Biochemist: The target is a Hedgehog/Intein (Hint) domain-containing protein from Rhodobacterales, possibly a single domain of it: MFVNKTKYFDAAIPVEAPIVGTVGLLAGTRVETAAGWRDVAELCCGDLLFTMDGGCRPLHDIRIAHGGDDAVRVPAGVLGADADTYLAPDQLVLVETGWAIDWLGTPVALARAGDLVGVMGIRRKAAPTRHLRMPVFAEEEILFAASGLRLFTPGGLAPSTPEYFVLLDREEAAEVLRMGPQ

The starting design is a 68-residue minibinder: MTPRELIESAHELLEEAKKFAPDDPALLYAEHRVNQIEKKLDDDGSISDTAVEKLEFLRSELIDFLYN

Modelled complex:
Amino acid sequence: MFVNKTKYFDAAIPVEAPIVGTVGLLAGTRVETAAGWRDVAELCCGDLLFTMDGGCRPLHDIRIAHGGDDAVRVPAGVLGADADTYLAPDQLVLVETGWAIDWLGTPVALARAGDLVGVMGIRRKAAPTRHLRMPVFAEEEILFAASGLRLFTPGGLAPSTPEYFVLLDREEAAEVLRMGPQ
Amino acid sequence: MTPRELIESAHELLEEAKKFAPDDPALLYAEHRVNQIEKKLDDDGSISDTAVEKLEFLRSELIDFLYN
């Protein structure tokens, strides 16, 4: 299967993809900043957050959003998290795909948190809050939550799909986690 | 350094780093990102200031891996 063909199916991805500007982290999610680990609800514009590709980068904006009734719980010890972490179902999570590089063409990819439900103890739960905060950088970034959980955040001019990372579909995401050494 | 010079330097550092840790996931990722940025430079003739900063960050991390 060729990963690149999915990005050329114009109609299939936009219907299921969240509007990037409306996805956010649940209040209470701790993210790594230059001032230590902080609740995303405490962040302000200009705060310096650690990013996977850029060291510490300043927030361009922090947007308030409201989530639904359900969240996805990532258990402590899963995907690098050191504590149970609740994500909006549409939150994109970075996963390692190096074991499948011949299949996927990339050592990392993004998956929707909701597409990981049922693997490694990841489960849908009642959301502990509907208050979301969306960190926004000048360009898209990967930030760190709960130690090593890697979460996608949009840029101020972000397209509807991630620019630098393959986004796995539901079947690919489940397979990657089930078969890989996550 | 120009974007081309940064990319060339990063590839040289990656070749050296992979001698010590050829399967290190961080090195695989760094190589992938340098290749992506290189492709964008090749396709577009230029890359953003943010992409240059990311190359500089990746290069700095590789230097630290090799010499510190």

Where do they meet?

Structural biologist: The binder's second and third helices cover a largely acidic site of loops and strands. On helix 2, Tyr29 lies against the target's Met52, Asp53, Val108 and Phe165. Binder Arg33 and Lys54 both form salt bridges with target Asp53. All structures and binding effects here are computed predictions, not experimental results.

Biochemist: What happens in the first trial, Thr50→His/Glu53→Trp/Phe57→Thr?

Structural biologist: Predicted affinity decreases. In the parent sequence, our best so far, these helix 3 residues respectively touch target Glu139, pair with target Arg57 and cover target Asp53, Gly54 and Gly55. The variant cannot be placed reliably, so its contacts are unknown.

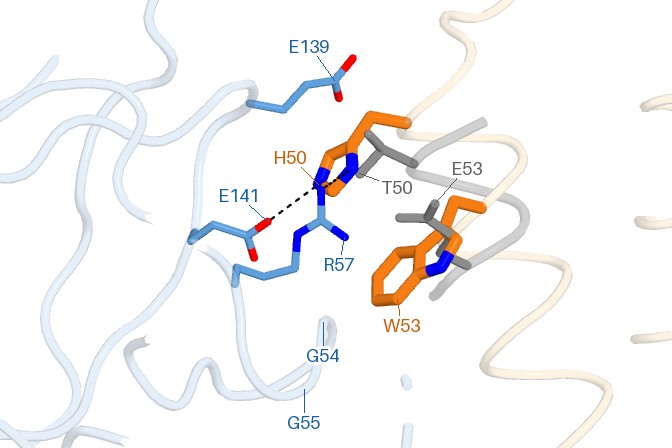
Thr50→His/Glu53→Trp near target Arg57 and Glu139, with old side chains gray, new ones orange and target residues blue. These views use one predicted model apiece and draw its polar contacts as dashes; the discussion ignores those that don't recur across predictions.

Biochemist: And Leu28→Pro, in helix 2?

Structural biologist: Predicted affinity holds steady, so the parent sequence stays. Either side chain only grazes target Pro107, which suggests a peripheral position.

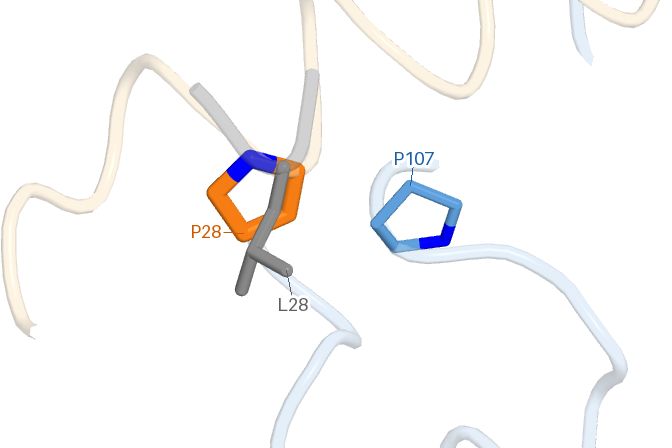
Leu28→Pro beside target Pro107.

Biochemist: What does Phe57→Val do?

Structural biologist: It leaves predicted affinity about the same. Valine gives up the ring's packing on target Asp53 through Gly55, and binder Gln36 and Lys54 lose polar contacts. Binder Arg33 gains packing on target Asp53, but the contacts don't fully explain the tolerance.

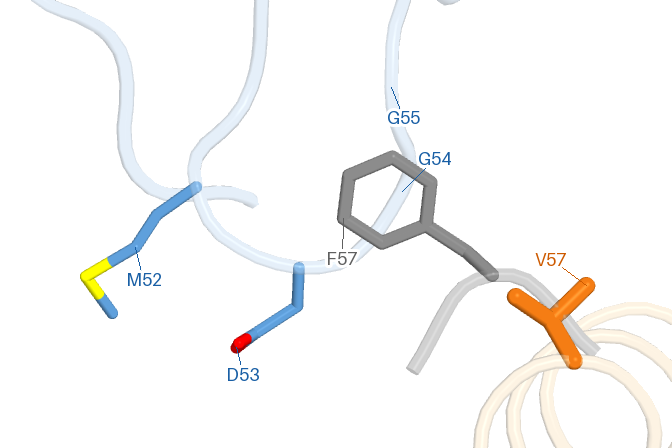
Phe57→Val beside target Asp53, Gly54 and Gly55.

Biochemist: And Phe57→His?

Structural biologist: Again, predicted affinity hardly moves. Histidine still covers target Gly54 and Gly55 and hydrogen-bonds to the latter's backbone. Glycines leave backbone exposed, where either flat ring can rest.

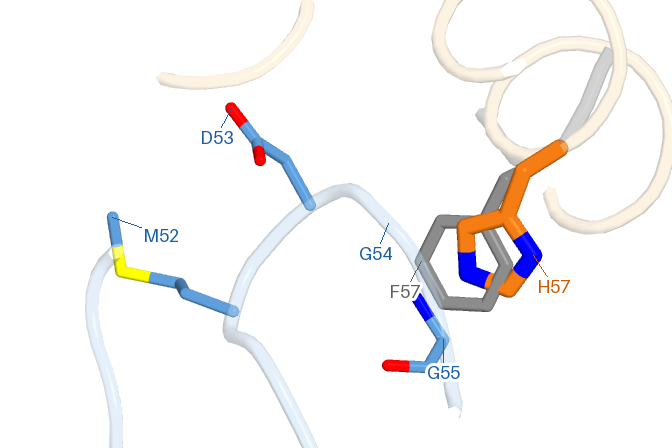
Phe57→His beside target Gly54 and Gly55.

Biochemist: How does Thr50→Lys/Lys54→Tyr fare?

Structural biologist: Predicted affinity decreases, with no dependable binding arrangement. Binder Lys54 normally bridges target Asp53 and Glu141 and hydrogen-bonds to the backbone of target Glu140. Losing its charge may hurt, although the substitutions aren't separated.

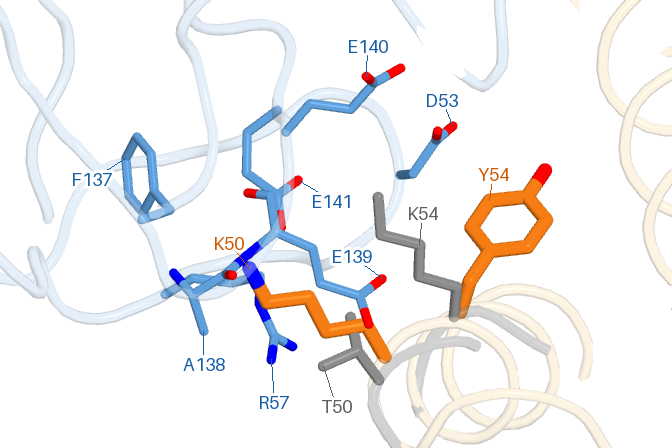
Thr50→Lys/Lys54→Tyr overlaid on the parent's pose, near target Asp53, Glu139 and Glu141.

Biochemist: What about Lys40→Arg?

Structural biologist: Predicted affinity is essentially unchanged. Both residues reach from helix 2 to pair with target Glu163, so either positive group seems to serve.

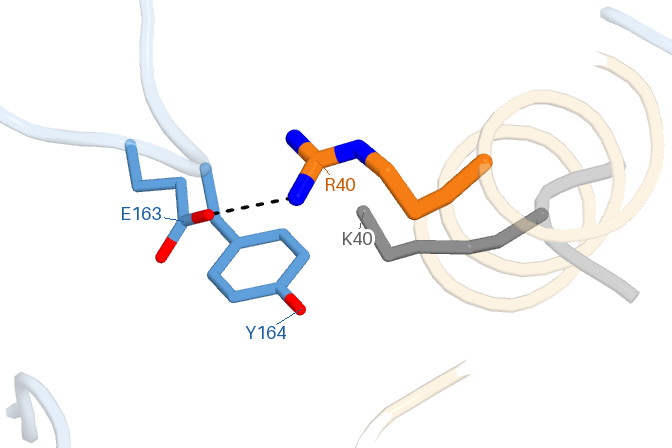
Lys40→Arg near target Glu163 and Tyr164.

Biochemist: And His32→Met/Arg33→Trp/Phe57→Ser?

Structural biologist: Together they decrease predicted affinity. They replace a ring against target Pro107, a salt bridge to target Asp53 and the ring over the target's glycines. The variant's placement is uncertain, and no single substitution can be blamed.

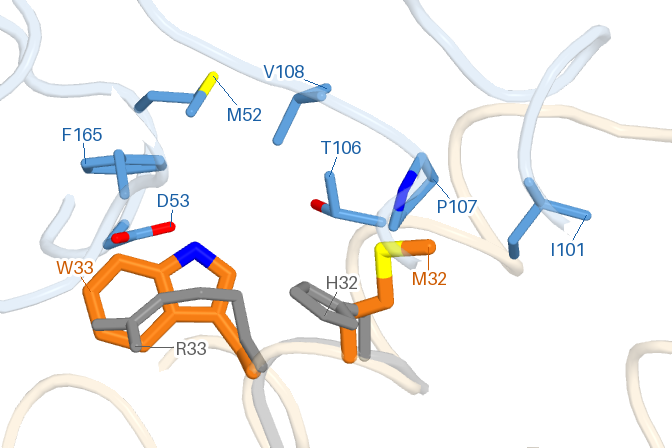
His32→Met/Arg33→Trp overlaid on the parent's pose, near target Asp53, Pro107 and Phe165.

Biochemist: What comes of His32→Val/Lys54→Tyr?

Structural biologist: A decrease in predicted affinity, without a trustworthy pose. Both trials containing Lys54→Tyr fare worse, consistent with the target's acidic patch favoring a positive partner, but neither isolates it.

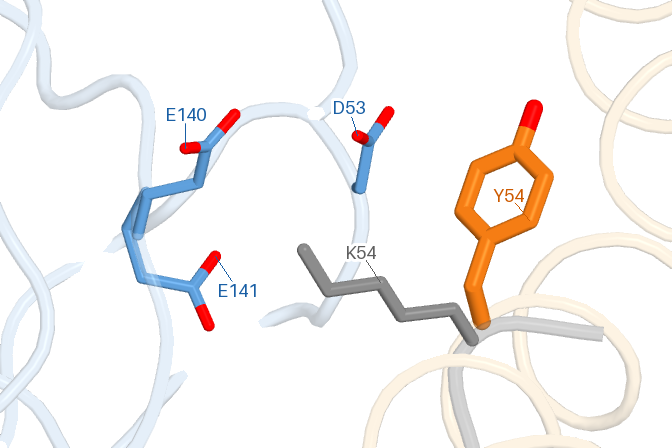
Lys54→Tyr overlaid on the parent's pose, near target Asp53, Glu140 and Glu141.

Biochemist: And Tyr29→Val/Arg33→Asp?

Structural biologist: Predicted affinity decreases, and the new contacts are unresolved. Valine lacks tyrosine's broad ring and its ability to hydrogen-bond through the side chain to target Asp53. Aspartate would put a negative charge near that same acid. Either could contribute.

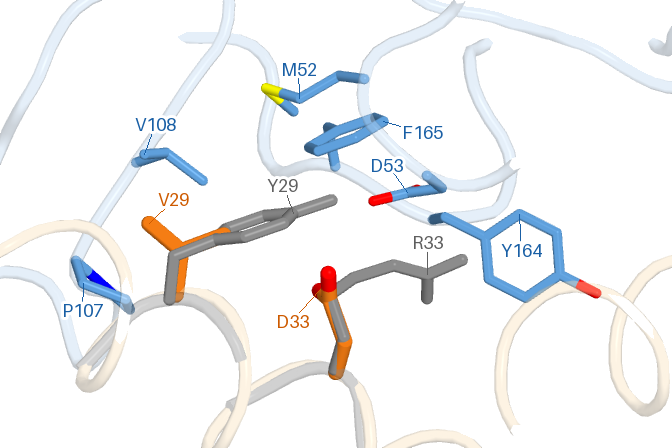
Tyr29→Val/Arg33→Asp overlaid on the parent's pose, near target Asp53, Val108 and Phe165.

Biochemist: What does Thr50→Val do?

Structural biologist: Predicted affinity increases, and this becomes the parent sequence. Both residues rest against target Glu139. Valine swaps a hydroxyl for a methyl while keeping the shape, which may better suit the hydrocarbon stretch of that glutamate.

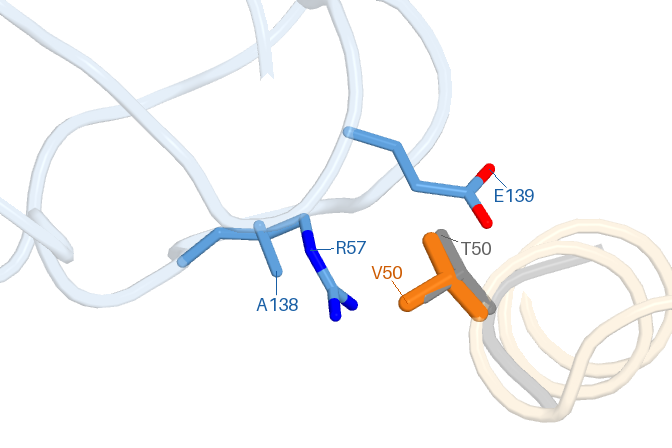
Thr50→Val near target Ala138 and Glu139.

Biochemist: How about His32→Trp/Phe57→Asp?

Structural biologist: Predicted affinity increases greatly, and both substitutions carry forward. In the parent sequence, binder His32 touches target Thr106 and Pro107, hydrogen-bonding to the former. Tryptophan loses that bond but extends the packing to target Val108 and Phe165, while binder Asp57 makes no lasting contact. Burying more hydrophobic surface under the larger ring is a plausible cause, though not isolated here.

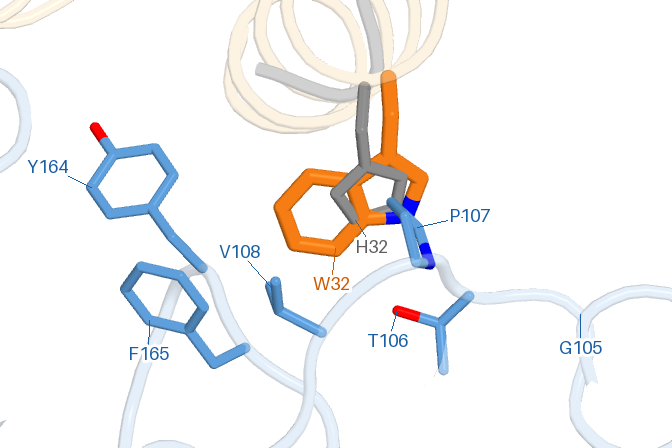
His32→Trp near target Thr106, Pro107, Val108 and Phe165.

Biochemist: And Asn35→Asp/Gln36→Lys/Ser48→Asp?

Structural biologist: Predicted affinity decreases sharply, and no reliable pose emerges. Binder Asn35 has no stable partner, but binder Gln36 hydrogen-bonds to target Tyr164's backbone, and Ser48, in a binder loop, to target Glu139. Disturbing those bonds and adding acids near an acidic surface could both cost.

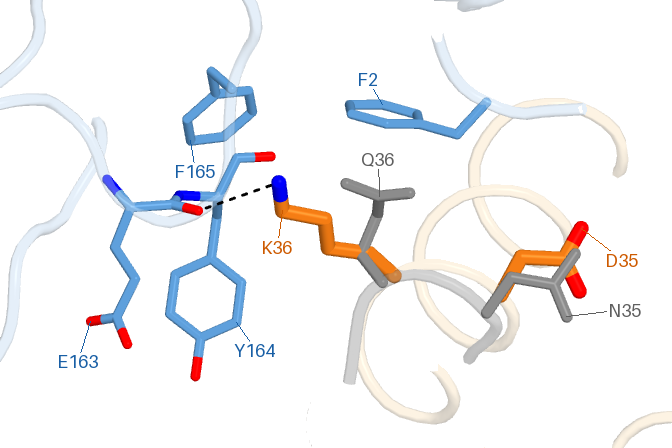
Asn35→Asp/Gln36→Lys near target Glu163, Tyr164 and Phe165.

Biochemist: What about Phe20→Ile?

Structural biologist: There is no appreciable change in predicted affinity, and the parent sequence stays. Neither residue at this helix 1 position engages the target consistently.

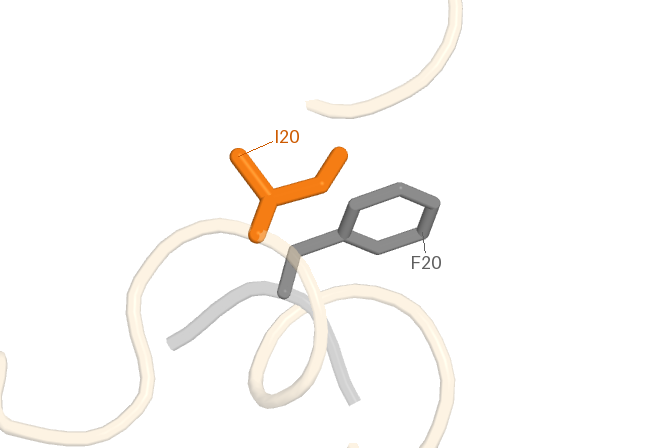
Phe20→Ile, with no target residue close enough to draw.

Biochemist: How does Leu27→Val/Asp57→Phe/Leu58→Phe fare?

Structural biologist: Predicted affinity increases, giving a new parent sequence. None of the old residues holds a contact with the target, nor does binder Val27. The restored Phe57 covers target Asp53 through Gly55, and its neighbor Phe58 also meets target Asp53. Elsewhere, binder Pro25 gains contact with target Glu96. The adjacent rings may broaden helix 3's footprint, but credit belongs to the whole set.

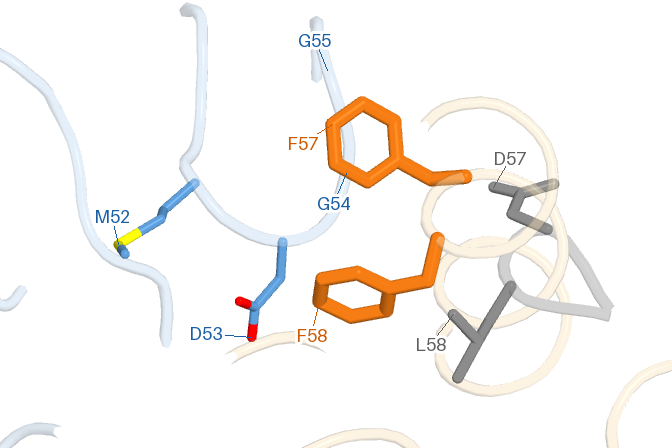
Asp57→Phe/Leu58→Phe near target Asp53, Gly54 and Gly55.

Biochemist: And Val50→His/Glu53→Trp?

Structural biologist: The pair brings a large decrease in predicted affinity. Histidine hydrogen-bonds to target Arg57 and Glu141, and tryptophan lies against target Gly54 and Arg57. However, binder Glu53's salt bridge to target Arg57 disappears, as does binder Lys54's bond to target Glu140's backbone. The new contacts apparently fail to repay those losses.

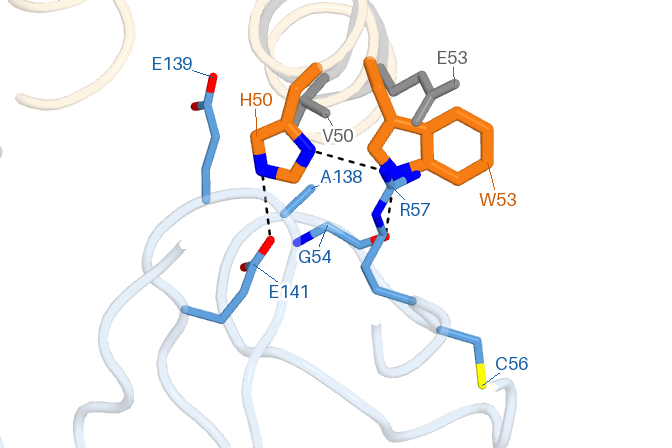
Val50→His/Glu53→Trp near target Gly54, Arg57, Glu139 and Glu141.

Biochemist: What happens with Val50→Asp?

Structural biologist: Predicted affinity decreases. Aspartate still touches target Glu139 and gains a salt bridge with target Arg57, but its charge sits close to target Glu139 and Glu141. Binder Ser48 and Lys54 lose polar contacts too, so repulsion probably outweighs the new pairing.

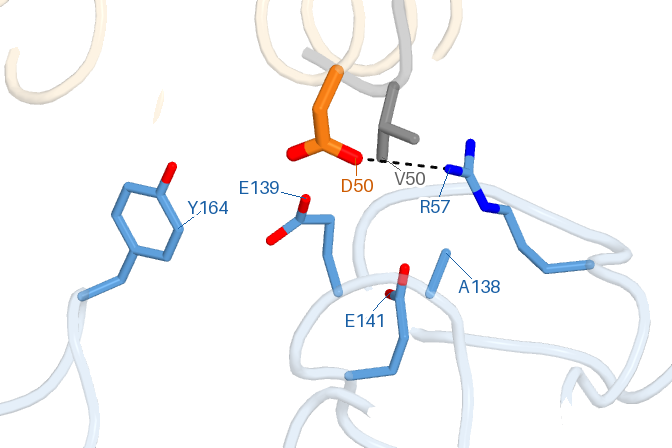
Val50→Asp near target Arg57, Glu139 and Glu141.

Biochemist: And Phe57→Asp on its own?

Structural biologist: It decreases predicted affinity. Aspartate pairs with target Arg57 and touches target Gly54, but loses the ring's contact with target Asp53 and Gly55. Since valine is tolerated here in the starting design, the cost may involve desolvating a charge as well as lost packing. This also hints that binder Trp32 drives the earlier joint gain, although the backgrounds differ.

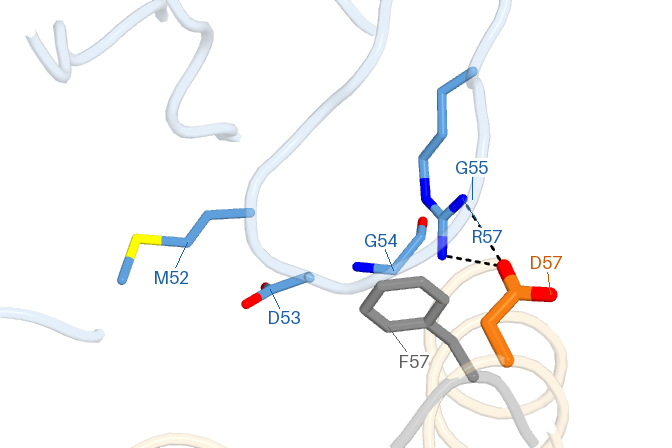
Phe57→Asp near target Asp53, Gly54, Gly55 and Arg57.

Biochemist: What does Pro25→Asn do?

Structural biologist: Predicted affinity stays level, so the substitution isn't kept. Asparagine preserves this helix 2 contact with target Glu96 and adds hydrogen bonds to the backbone of target Gly98 and Pro107. These may merely replace bonds to water.

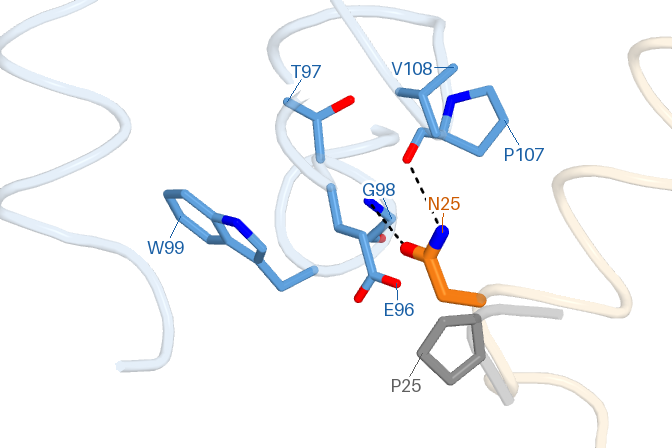
Pro25→Asn near target Glu96, Gly98 and Pro107.

Biochemist: Which design is best overall?

Structural biologist: The one carrying Leu27→Val/His32→Trp/Thr50→Val/Leu58→Phe, with a confidently modelled interface and predicted affinity far above the start: MTPRELIESAHELLEEAKKFAPDDPAVLYAEWRVNQIEKKLDDDGSISDVAVEKLEFFRSELIDFLYN

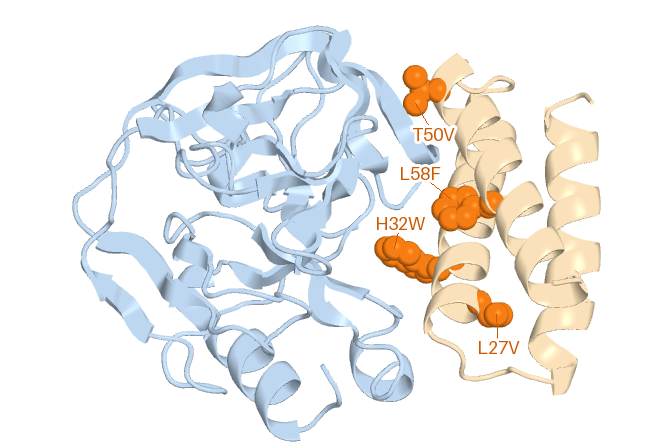
The final complex, with the target pale blue, the binder pale orange and side chains that differ from the start as orange spheres.

Biochemist: So what does this target want from a binder?

Structural biologist: The predictions favor aromatic packing flanked by complementary charges. On helix 2, that means Tyr29 and Trp32 against the patch around target Val108 and Phe165, positive residues at 33 and 40, and a hydrogen-bonding Gln36. Further along the binder, they favor a small polar Ser48, a compact nonpolar residue at 50, an acid at 53 facing target Arg57, and a lysine at 54 between target Asp53 and Glu141. Binder Phe57 and Phe58 complete the surface, although 57 tolerates some neutral alternatives. Several of these preferences rest only on combined substitutions.

The predictions disfavor aspartate at binder positions 50 and 57, and combinations that sacrifice the binder's Tyr29 or the salt bridges of its Arg33, Glu53 and Lys54.